The target is a bacterial aldo/keto reductase.

Target sequence: MKYRTLGRSGLTVSALGMGAMNLSFGTGKAVDDNTGINVLHAAVDRGITFFDTAQAYGPYINEKLVGKALQPYRDKVVIATKFGFKLEDGVTTGLDSRPENIRAVAEASLKSLKTDYIDLFYQHRVDPCVPIEEVAGTLQDLIKEGKIRHYGLSEAGADTIRRAHAIHPVYKYGELRP

Starting binder: MRIVELNLKPSDFDPEKLKKKKDDEFEVDVELDGYKFKAIVFKVGGLYIILAADDVDDDDDDVIMVYPNRFLQ

Modelled complex:
């Protein structure tokens, strides 16, 4: 397994990461816990250290699965998760990147992942109702508190990334091809 | 450097080239969008769960995020 350093952070990850979404939804019903744990452990055993999840996956159940499986390996892996969807009664109903919701999602994700910190915390989609500077400012506060290590924007345009980066350095995510 | 997402599909590997590793666990070499890596295939009921694992070509500084997929095969 080859390894990369993400940006200027010194965050080292395997060159292959695992996106865990399809264990919980996207391509069918959620797998049982034993199957999901076995798949995640097989990834760890093969040298994968970079894992992606989100609160919206399932919802909630993907983060809980990842947390359960990876808790024994927490210090050996890098966990990315995401905020920014509005969830009502287990259903995605819109976008919500208000500072109070970003913080609430961070706290809920820490609990579901069974950890005191998130390595990468991404805005899943840009919320047009919230200036990106307020989002970046909230994420900077969570970094200062030690709850997240780095933040990113999953589907932001170049101007939005530039504005966010002026507040605090940002990671780009979600690009499939150049 | 960037993070590039790949979604593995059944069409991304040849079922006849699956190498049995354990009961219900197989390995296959995959080439997708110029990236070469090994995939682990779990057979669970009538489904295949495909996980990328192991080596990537060292010529890129990219991190490849691979999403496992589930299909009837």
């Amino acid at each position: 397994m080859k390894y990369r350093t993400l940006g200027r952070s010194g965050l080292t990850v395997s060159a292959l990461g695992m996106g865990a979404m399809n264990l919980s939804f996207g391509t069918g019903k959620a797998v049982d816990d034993n199957t999901g744990i076995n798949v995640l452990h097989a990834a760890v055993d093969r040298g994968i250290t970079f894992f992606d999840t989100a609160q919206a996956y399932g919802p909630y159940i993907n983060e809980k699965l990842v947390g359960k499986a990876l808790q024994p390996y927490r210090d050996k892996v890098v966990i990315a998760t995401k905020f920014g969807f509005k969830l009502e009664d287990g259903v995605t109903t819109g976008l919500d990147s208000r500072p109070e919701n970003i913080r609430a999602v961070a706290e809920a994700s820490l609990k579901s992942l069974k950890t005191d910190y998130i390595d990468l915390f991404y805005q899943h989609r840009v919320d047009p109702c919230v200036p990106i500077e307020e989002v970046a400012g909230t994420l900077q506060d969570l970094i200062k508190e030690g709850k997240i290590r780095h933040y990113g924007l999953s589907e932001a345009g170049a101007d939005t990334i530039r504005r966010a980066h002026a507040i605090h350095p940002v990671y780009k995510y979600g690009e499939l091809r150049p | 450097m960037r993070i590039v997402e790949l979604n593995l599909k059944p069409s991304d590997f040849d079922p006849e080239k699956l190498k049995k590793k354990k009961d219900d666990e197989f390995e296959v070499d995959v080439e997708l969008d110029g990236y070469k890596f090994k995939a682990i295939v779990f057979k669970v009921g009538g489904l295949y769960i495909i996980l990328a694992a192991d080596d990537v070509d060292d010529d890129d500084d990219d991190v490849i995020m691979v999403y496992p997929n589930r299909f009837l095969q």

Every structure and every effect on binding described here comes from a prediction model, not a laboratory test.

The first candidate makes the edit Y67I in the binder. Honestly, the mutant looks like a wash for predicted binding. The tyrosine rests against the target's G19 and M21 and hydrogen-bonds to its D52 and Y173, while isoleucine only grazes G19 and N22. Those bonds apparently add little net benefit, but the starting design remains the incumbent.

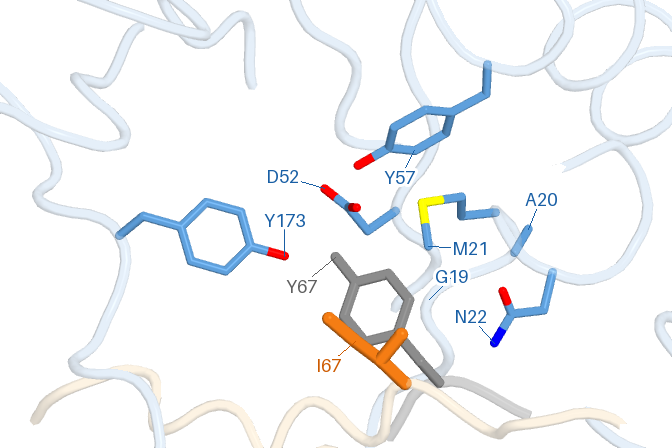
Y67I near the target's G19, M21, D52 and Y173, with the old side chain in gray, the new one in orange and target residues in blue. These views use one predicted model apiece and draw its polar contacts as dashes; some don't hold up in repeat predictions, and the text doesn't count them.

With P68L, the binder's modelled association with the target seems to hold. Proline in this loop contacts the target's M18 and makes a backbone hydrogen bond to N22. Leucine keeps both, reaches L23 and, having the amide hydrogen that proline lacks, bonds to the backbone of G19. The additions bring no clear gain, so the edit is dropped.

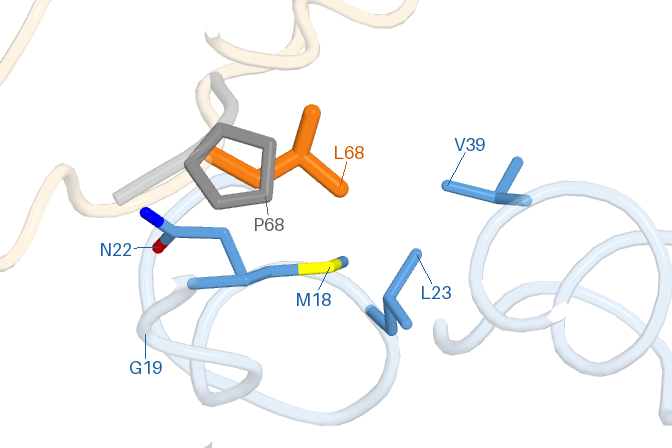
P68L beside the target's M18, G19, N22 and L23.

Under E5R and Y67N, predicted affinity holds steady. The binder's E5, on its first strand, hydrogen-bonds to the target's Y173 and lies along G174 and L176. Arginine still touches Y173 but brings its positive charge close to the target's K82. Asparagine at 67 gives up the tyrosine's bonds, much as isoleucine did. A new salt bridge from the binder's D62 to the target's R177 may offset some of this. Neither edit stays.

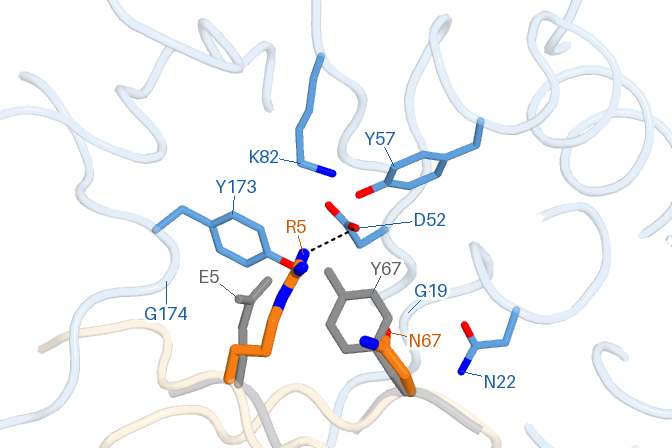
E5R and Y67N among the target's G19, N22, K82 and Y173.

As long as V56G is included, the binder is expected to track the incumbent closely. Valine in this loop leans on the target's L16, whereas glycine makes no lasting contact. Other contacts come and go without changing the balance, so the valine seems dispensable, though nothing favors removing it.

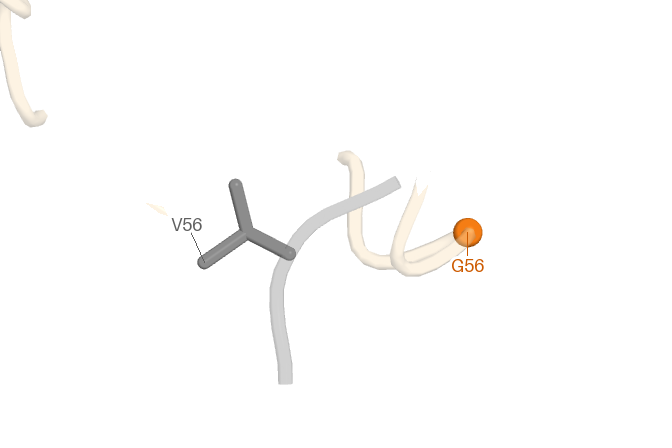
V56G, with the old binder laid onto the new pose and no target residue near enough to draw.

Following L47R and V56L, the binder is predicted to bind more strongly. The longer leucine at 56 covers the target's A15 as well as L16, and its backbone hydrogen-bonds to K2. Position 47, on the binder's fifth strand, goes from no persistent contact to brushing the target's K29. Wider hydrophobic coverage is a plausible cause, but the edits arrive together and neither can take the credit. Both enter the new incumbent.

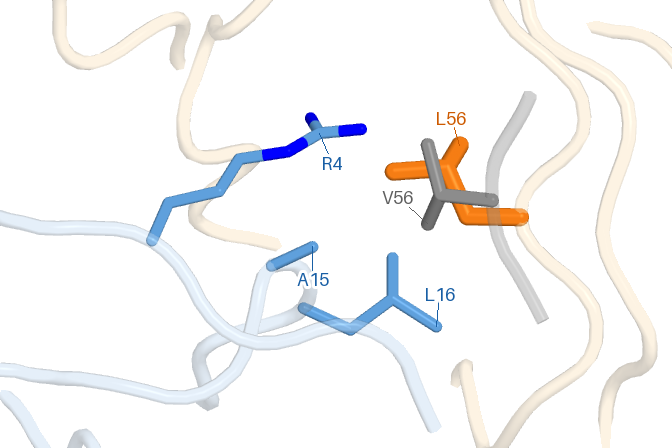
V56L next to the target's R4, A15 and L16.

Next come L51F and R70N. Honestly, this mutant looks like a wash in the model. Phenylalanine on the fifth strand keeps leucine's contacts with the target's helical A42 and A43, and trades M18 for V39. The binder's R70 hydrogen-bonds to the target backbone at N22, G28 and K29, of which the shorter asparagine retains only K29. Both edits seem tolerated, unless they cancel out, and neither is kept.

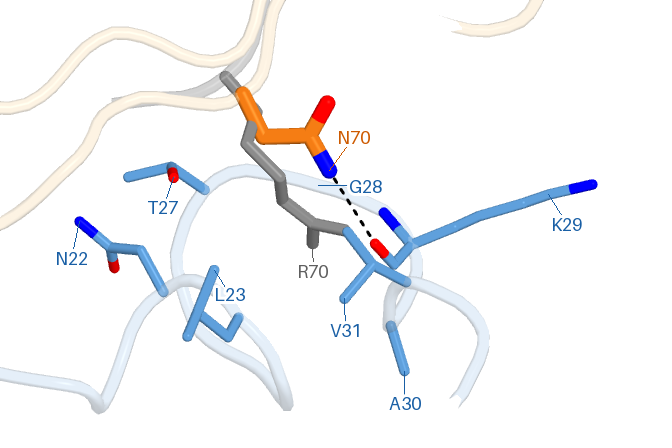
R70N against the target's N22, T27, G28, K29 and V31.

With M1Y, L51E and D60E, the predicted association deteriorates sharply. Tyrosine at the binder's tip adds the target's T5 to an existing contact with L6, and position 60 keeps its backbone bond to the target's R4. Glutamate at 51, however, loses the target's M18 and A42, holding only A43. Pressing a charge into this greasy patch costs water contacts with nothing to repay them, making L51E the likeliest culprit, although it is not tested alone. All three are discarded.

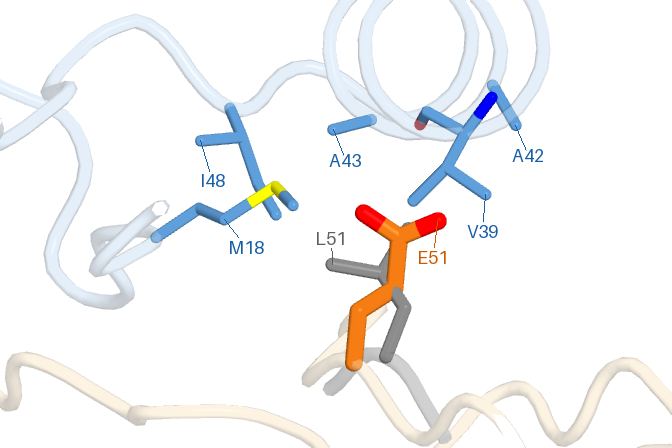
L51E facing the target's M18, V39, A42 and A43.

Under I40M and V66Y, computed affinity goes down. Methionine on the fourth strand keeps the target's R46 and adds A42. Tyrosine on the sixth strand preserves valine's backbone pairing with the target's G17 and G19. Elsewhere, the binder's I49 loses the target's V39 and its A53 loses R46, so the larger residues may be disturbing the fit against the helix. The incumbent stands.

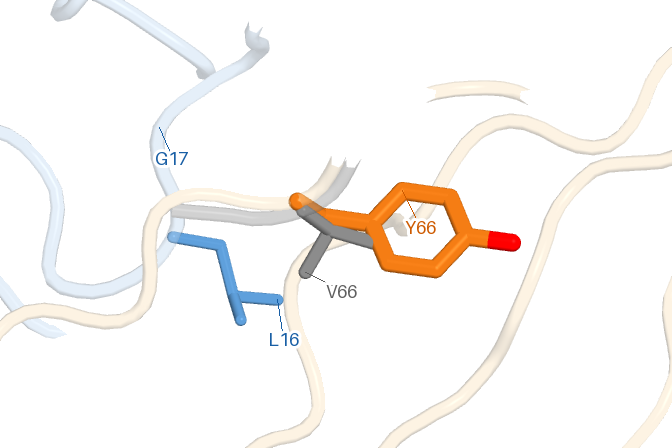
V66Y alongside the target's L16 and G17.

As long as D61G and N69Q are included, the binder should stay level with the incumbent in the model. Before and after, loop position 61 only skims the target's R4, and position 69 only skims N22 and T27. Such marginal contacts presumably leave little to win or lose, and the edits are set aside.

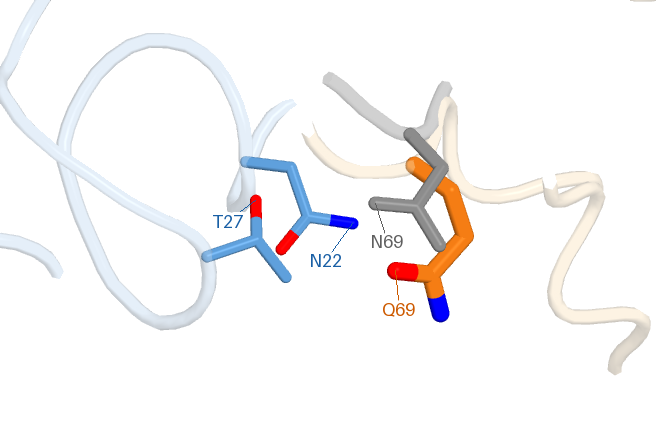
N69Q near the target's N22 and T27.

Following E5W, I40L and Y67N, the binder is predicted to hold the target more tightly. In the incumbent, E5 hardly reaches the target's Y173. Tryptophan spreads across G19, D52 and Y173 and hydrogen-bonds to the Y173 backbone. Meanwhile N67 withdraws from G19 and D52, and L40 only brushes the target's A42 and R46. The broad indole ring may be taking over space that the tyrosine vacates, which would fit the lack of gain when Y67N was paired with arginine. That remains an inference, and all three edits carry forward.

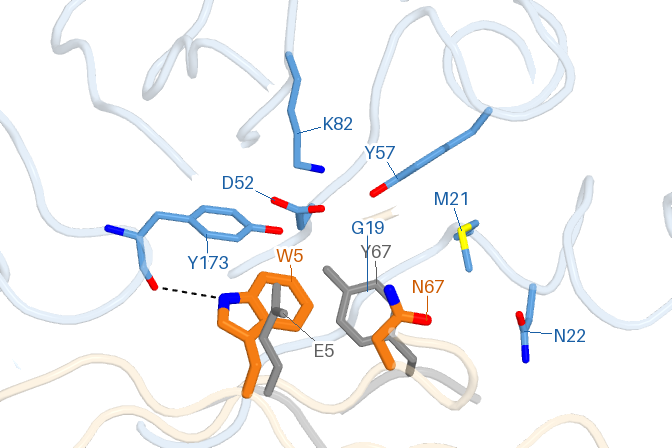
E5W and Y67N around the target's G19, M21, D52 and Y173.

The next candidate is P68A. Honestly, this mutant looks like a predicted improvement. Proline by now only grazes the target's N22, while alanine sits against M18 and bonds to the backbone of G19. The binder's N69 also gains a hydrogen bond to the target's N22, and its D33 a salt bridge to R177. Leucine made the same G19 bond without benefit, so alanine's small size or the changed surroundings probably matter too. This becomes the incumbent.

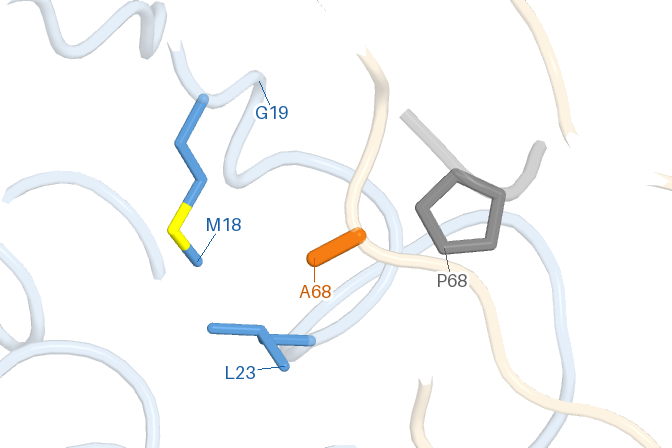
P68A by the target's M18, G19 and L23, with the old binder laid onto the new pose.

With A53G, the modelled association seems to weaken. Alanine on the fifth strand rests its methyl group against the target's R46, whereas glycine has only faint contacts with R46 and nearby residues. Glycine also tends to loosen a strand, so the edit may cost both packing and rigidity. Alanine stays.

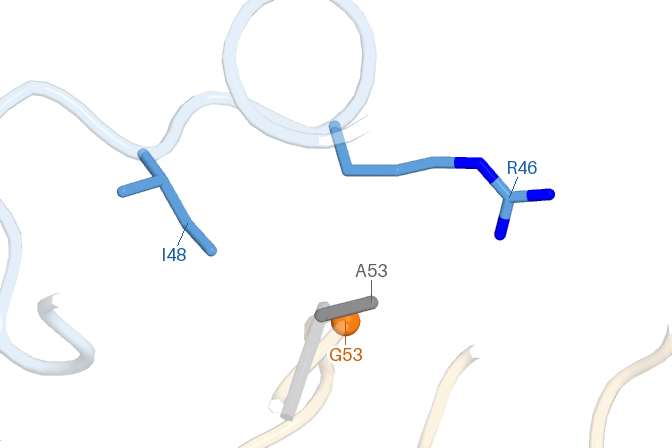
A53G opposite the target's R46 and I48.

Under N69R, predicted affinity falls. The binder's asparagine hydrogen-bonds to the target's N22, which arginine scarcely reaches, and a new salt bridge from the binder's D58 to the target's R4 does not make up the difference. A long, charged side chain may simply fit this spot less well. The edit is rejected.

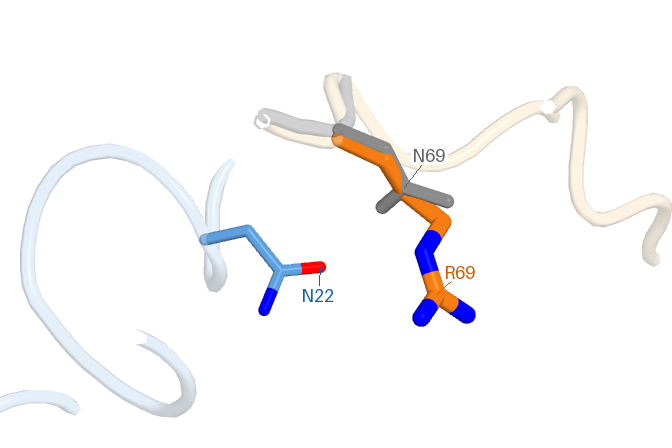
N69R beside the target's N22.

As long as M1Q, A52P and R70V are included, the binder is expected to match the incumbent. Glutamine lets go of the target's L6, and valine forfeits arginine's hydrogen bonds to the target backbone at N22, T27 and K29. Proline on the fifth strand adds the target's M18 to alanine's contact with L16. Gains and losses may be cancelling, and the incumbent is unchanged.

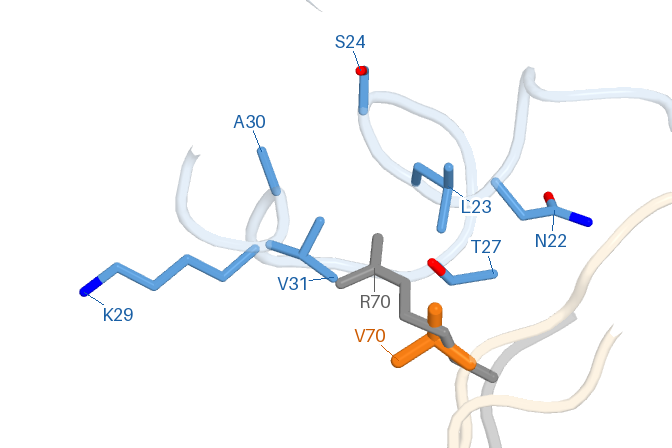
R70V near the target's N22, T27, K29 and V31.

Following E27A, N69L and R70H, the binder is predicted to bind more weakly. Alanine on the third strand removes a salt bridge to the target's R46, and leucine loses the bond to N22. Histidine keeps the target's V31 and the N22 backbone but releases T27 and K29. Since other replacements of R70 appeared in level candidates, suspicion leans toward positions 27 and 69, without separating them. None is adopted.

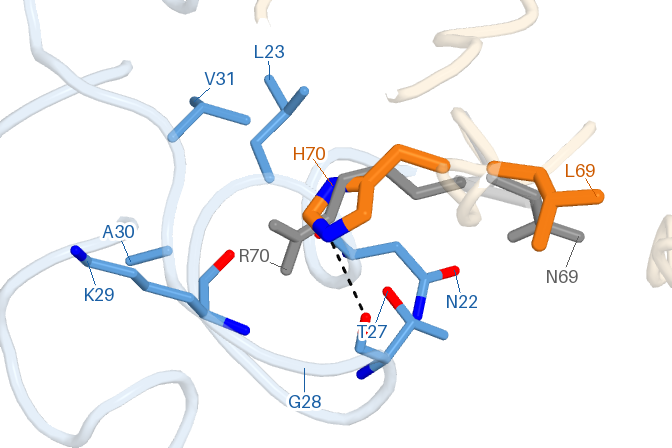
R70H and N69L by the target's N22, T27, K29 and V31.

Then come I64M and A68S. Honestly, this mutant looks like a big step backward in predicted binding. Methionine on the sixth strand keeps isoleucine's backbone pairing with the target's A15 and G17 and its contact with L16. Serine adds hydrogen bonds to the target's G19 and N22 but loses M18, and the binder's L56 slips off A15. A polar group may suit position 68 poorly, or methionine may be too flexible at 64, but the contacts hardly explain so large a drop. Both are discarded.

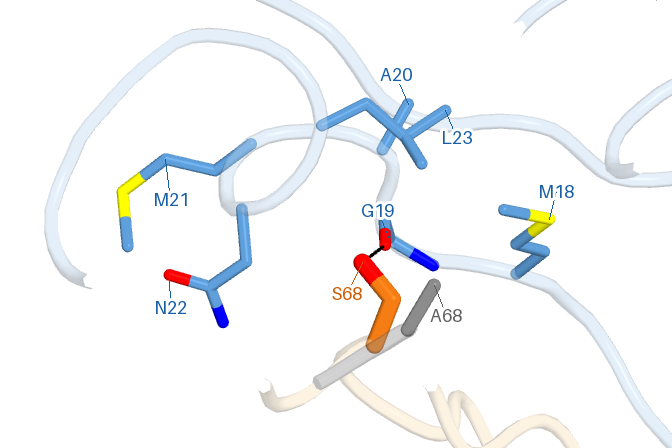
A68S among the target's M18, G19, N22 and L23.

With A52P and I64V, the computed association seems to improve. Proline again spans the target's L16 and M18, while valine preserves the backbone pairing and L16 contact of isoleucine. The binder's F37 gains the target's L16, and its L51 gains M18 and V39. Closer hydrophobic packing may outweigh the loss of hydrogen bonds from the binder's L56 and N69, though neither edit is isolated. Both are kept.

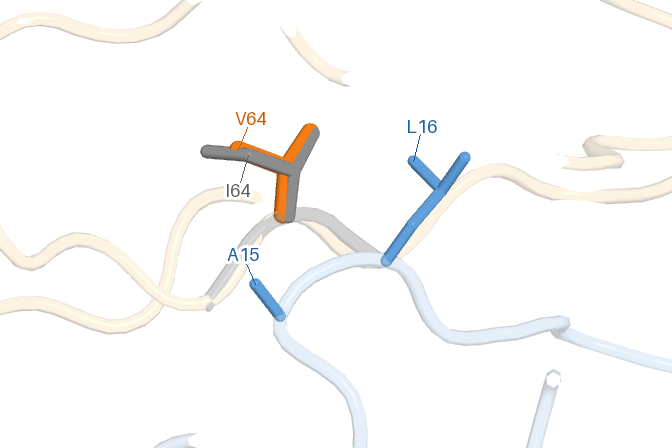
I64V against the target's A15 and L16.

That last candidate is the best overall. It carries E5W, I40L, L47R, A52P, V56L, I64V, Y67N and P68A, and is predicted to bind far better than the start, with a confidently modelled interface.

Final binder: MRIVWLNLKPSDFDPEKLKKKKDDEFEVDVELDGYKFKALVFKVGGRYIILPADDLDDDDDDVVMVNANRFLQ

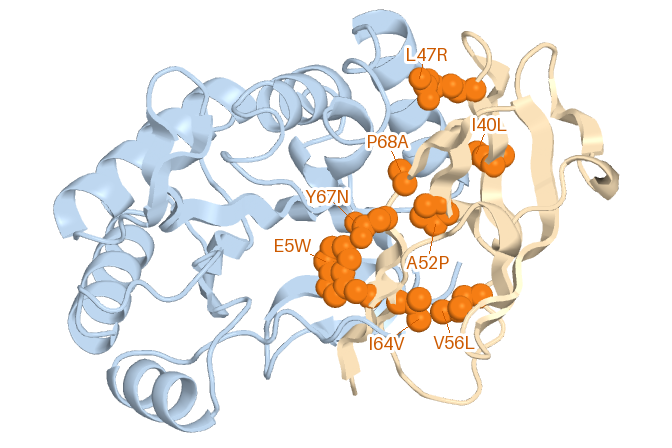
The final complex, with the target in pale blue, the binder in pale orange and side chains that differ from the start as orange spheres.

For this target, the predictions favor a binder that pairs backbone to backbone in two places. Binder positions 64, 66 and 68 run along the target's A15, G17 and G19, and the best design fills them with compact nonpolar residues: valine, valine and alanine. Positions 3 and 5 pair with the target's E175 and R177, with tryptophan at 5, accompanied by a smaller residue at 67, covering G19, D52 and Y173.

Around these strands, the predictions favor hydrophobic cover. The binder's F37, P52 and L56 shield the target's A15, L16 and M18, while F42, I49 and L51 meet the helix at V39, A42 and A43. The target's R46 is served by the methyl of the binder's A53 and by acidic partners at 27 and 54. The hydrogen bonds of the binder's Y67 and R70 seem more negotiable.

The clearest things to avoid are glycine at 53 and arginine at 69, each unfavorable alone. Charge at 51, a bulky ring at 66, methionine at 64 with serine at 68, and loss of the acid at 27 are also suspect, though each appears only alongside other edits. Extra hydrogen bonds do not reliably raise predicted affinity here, and a close nonpolar fit around the paired strands looks the better guide.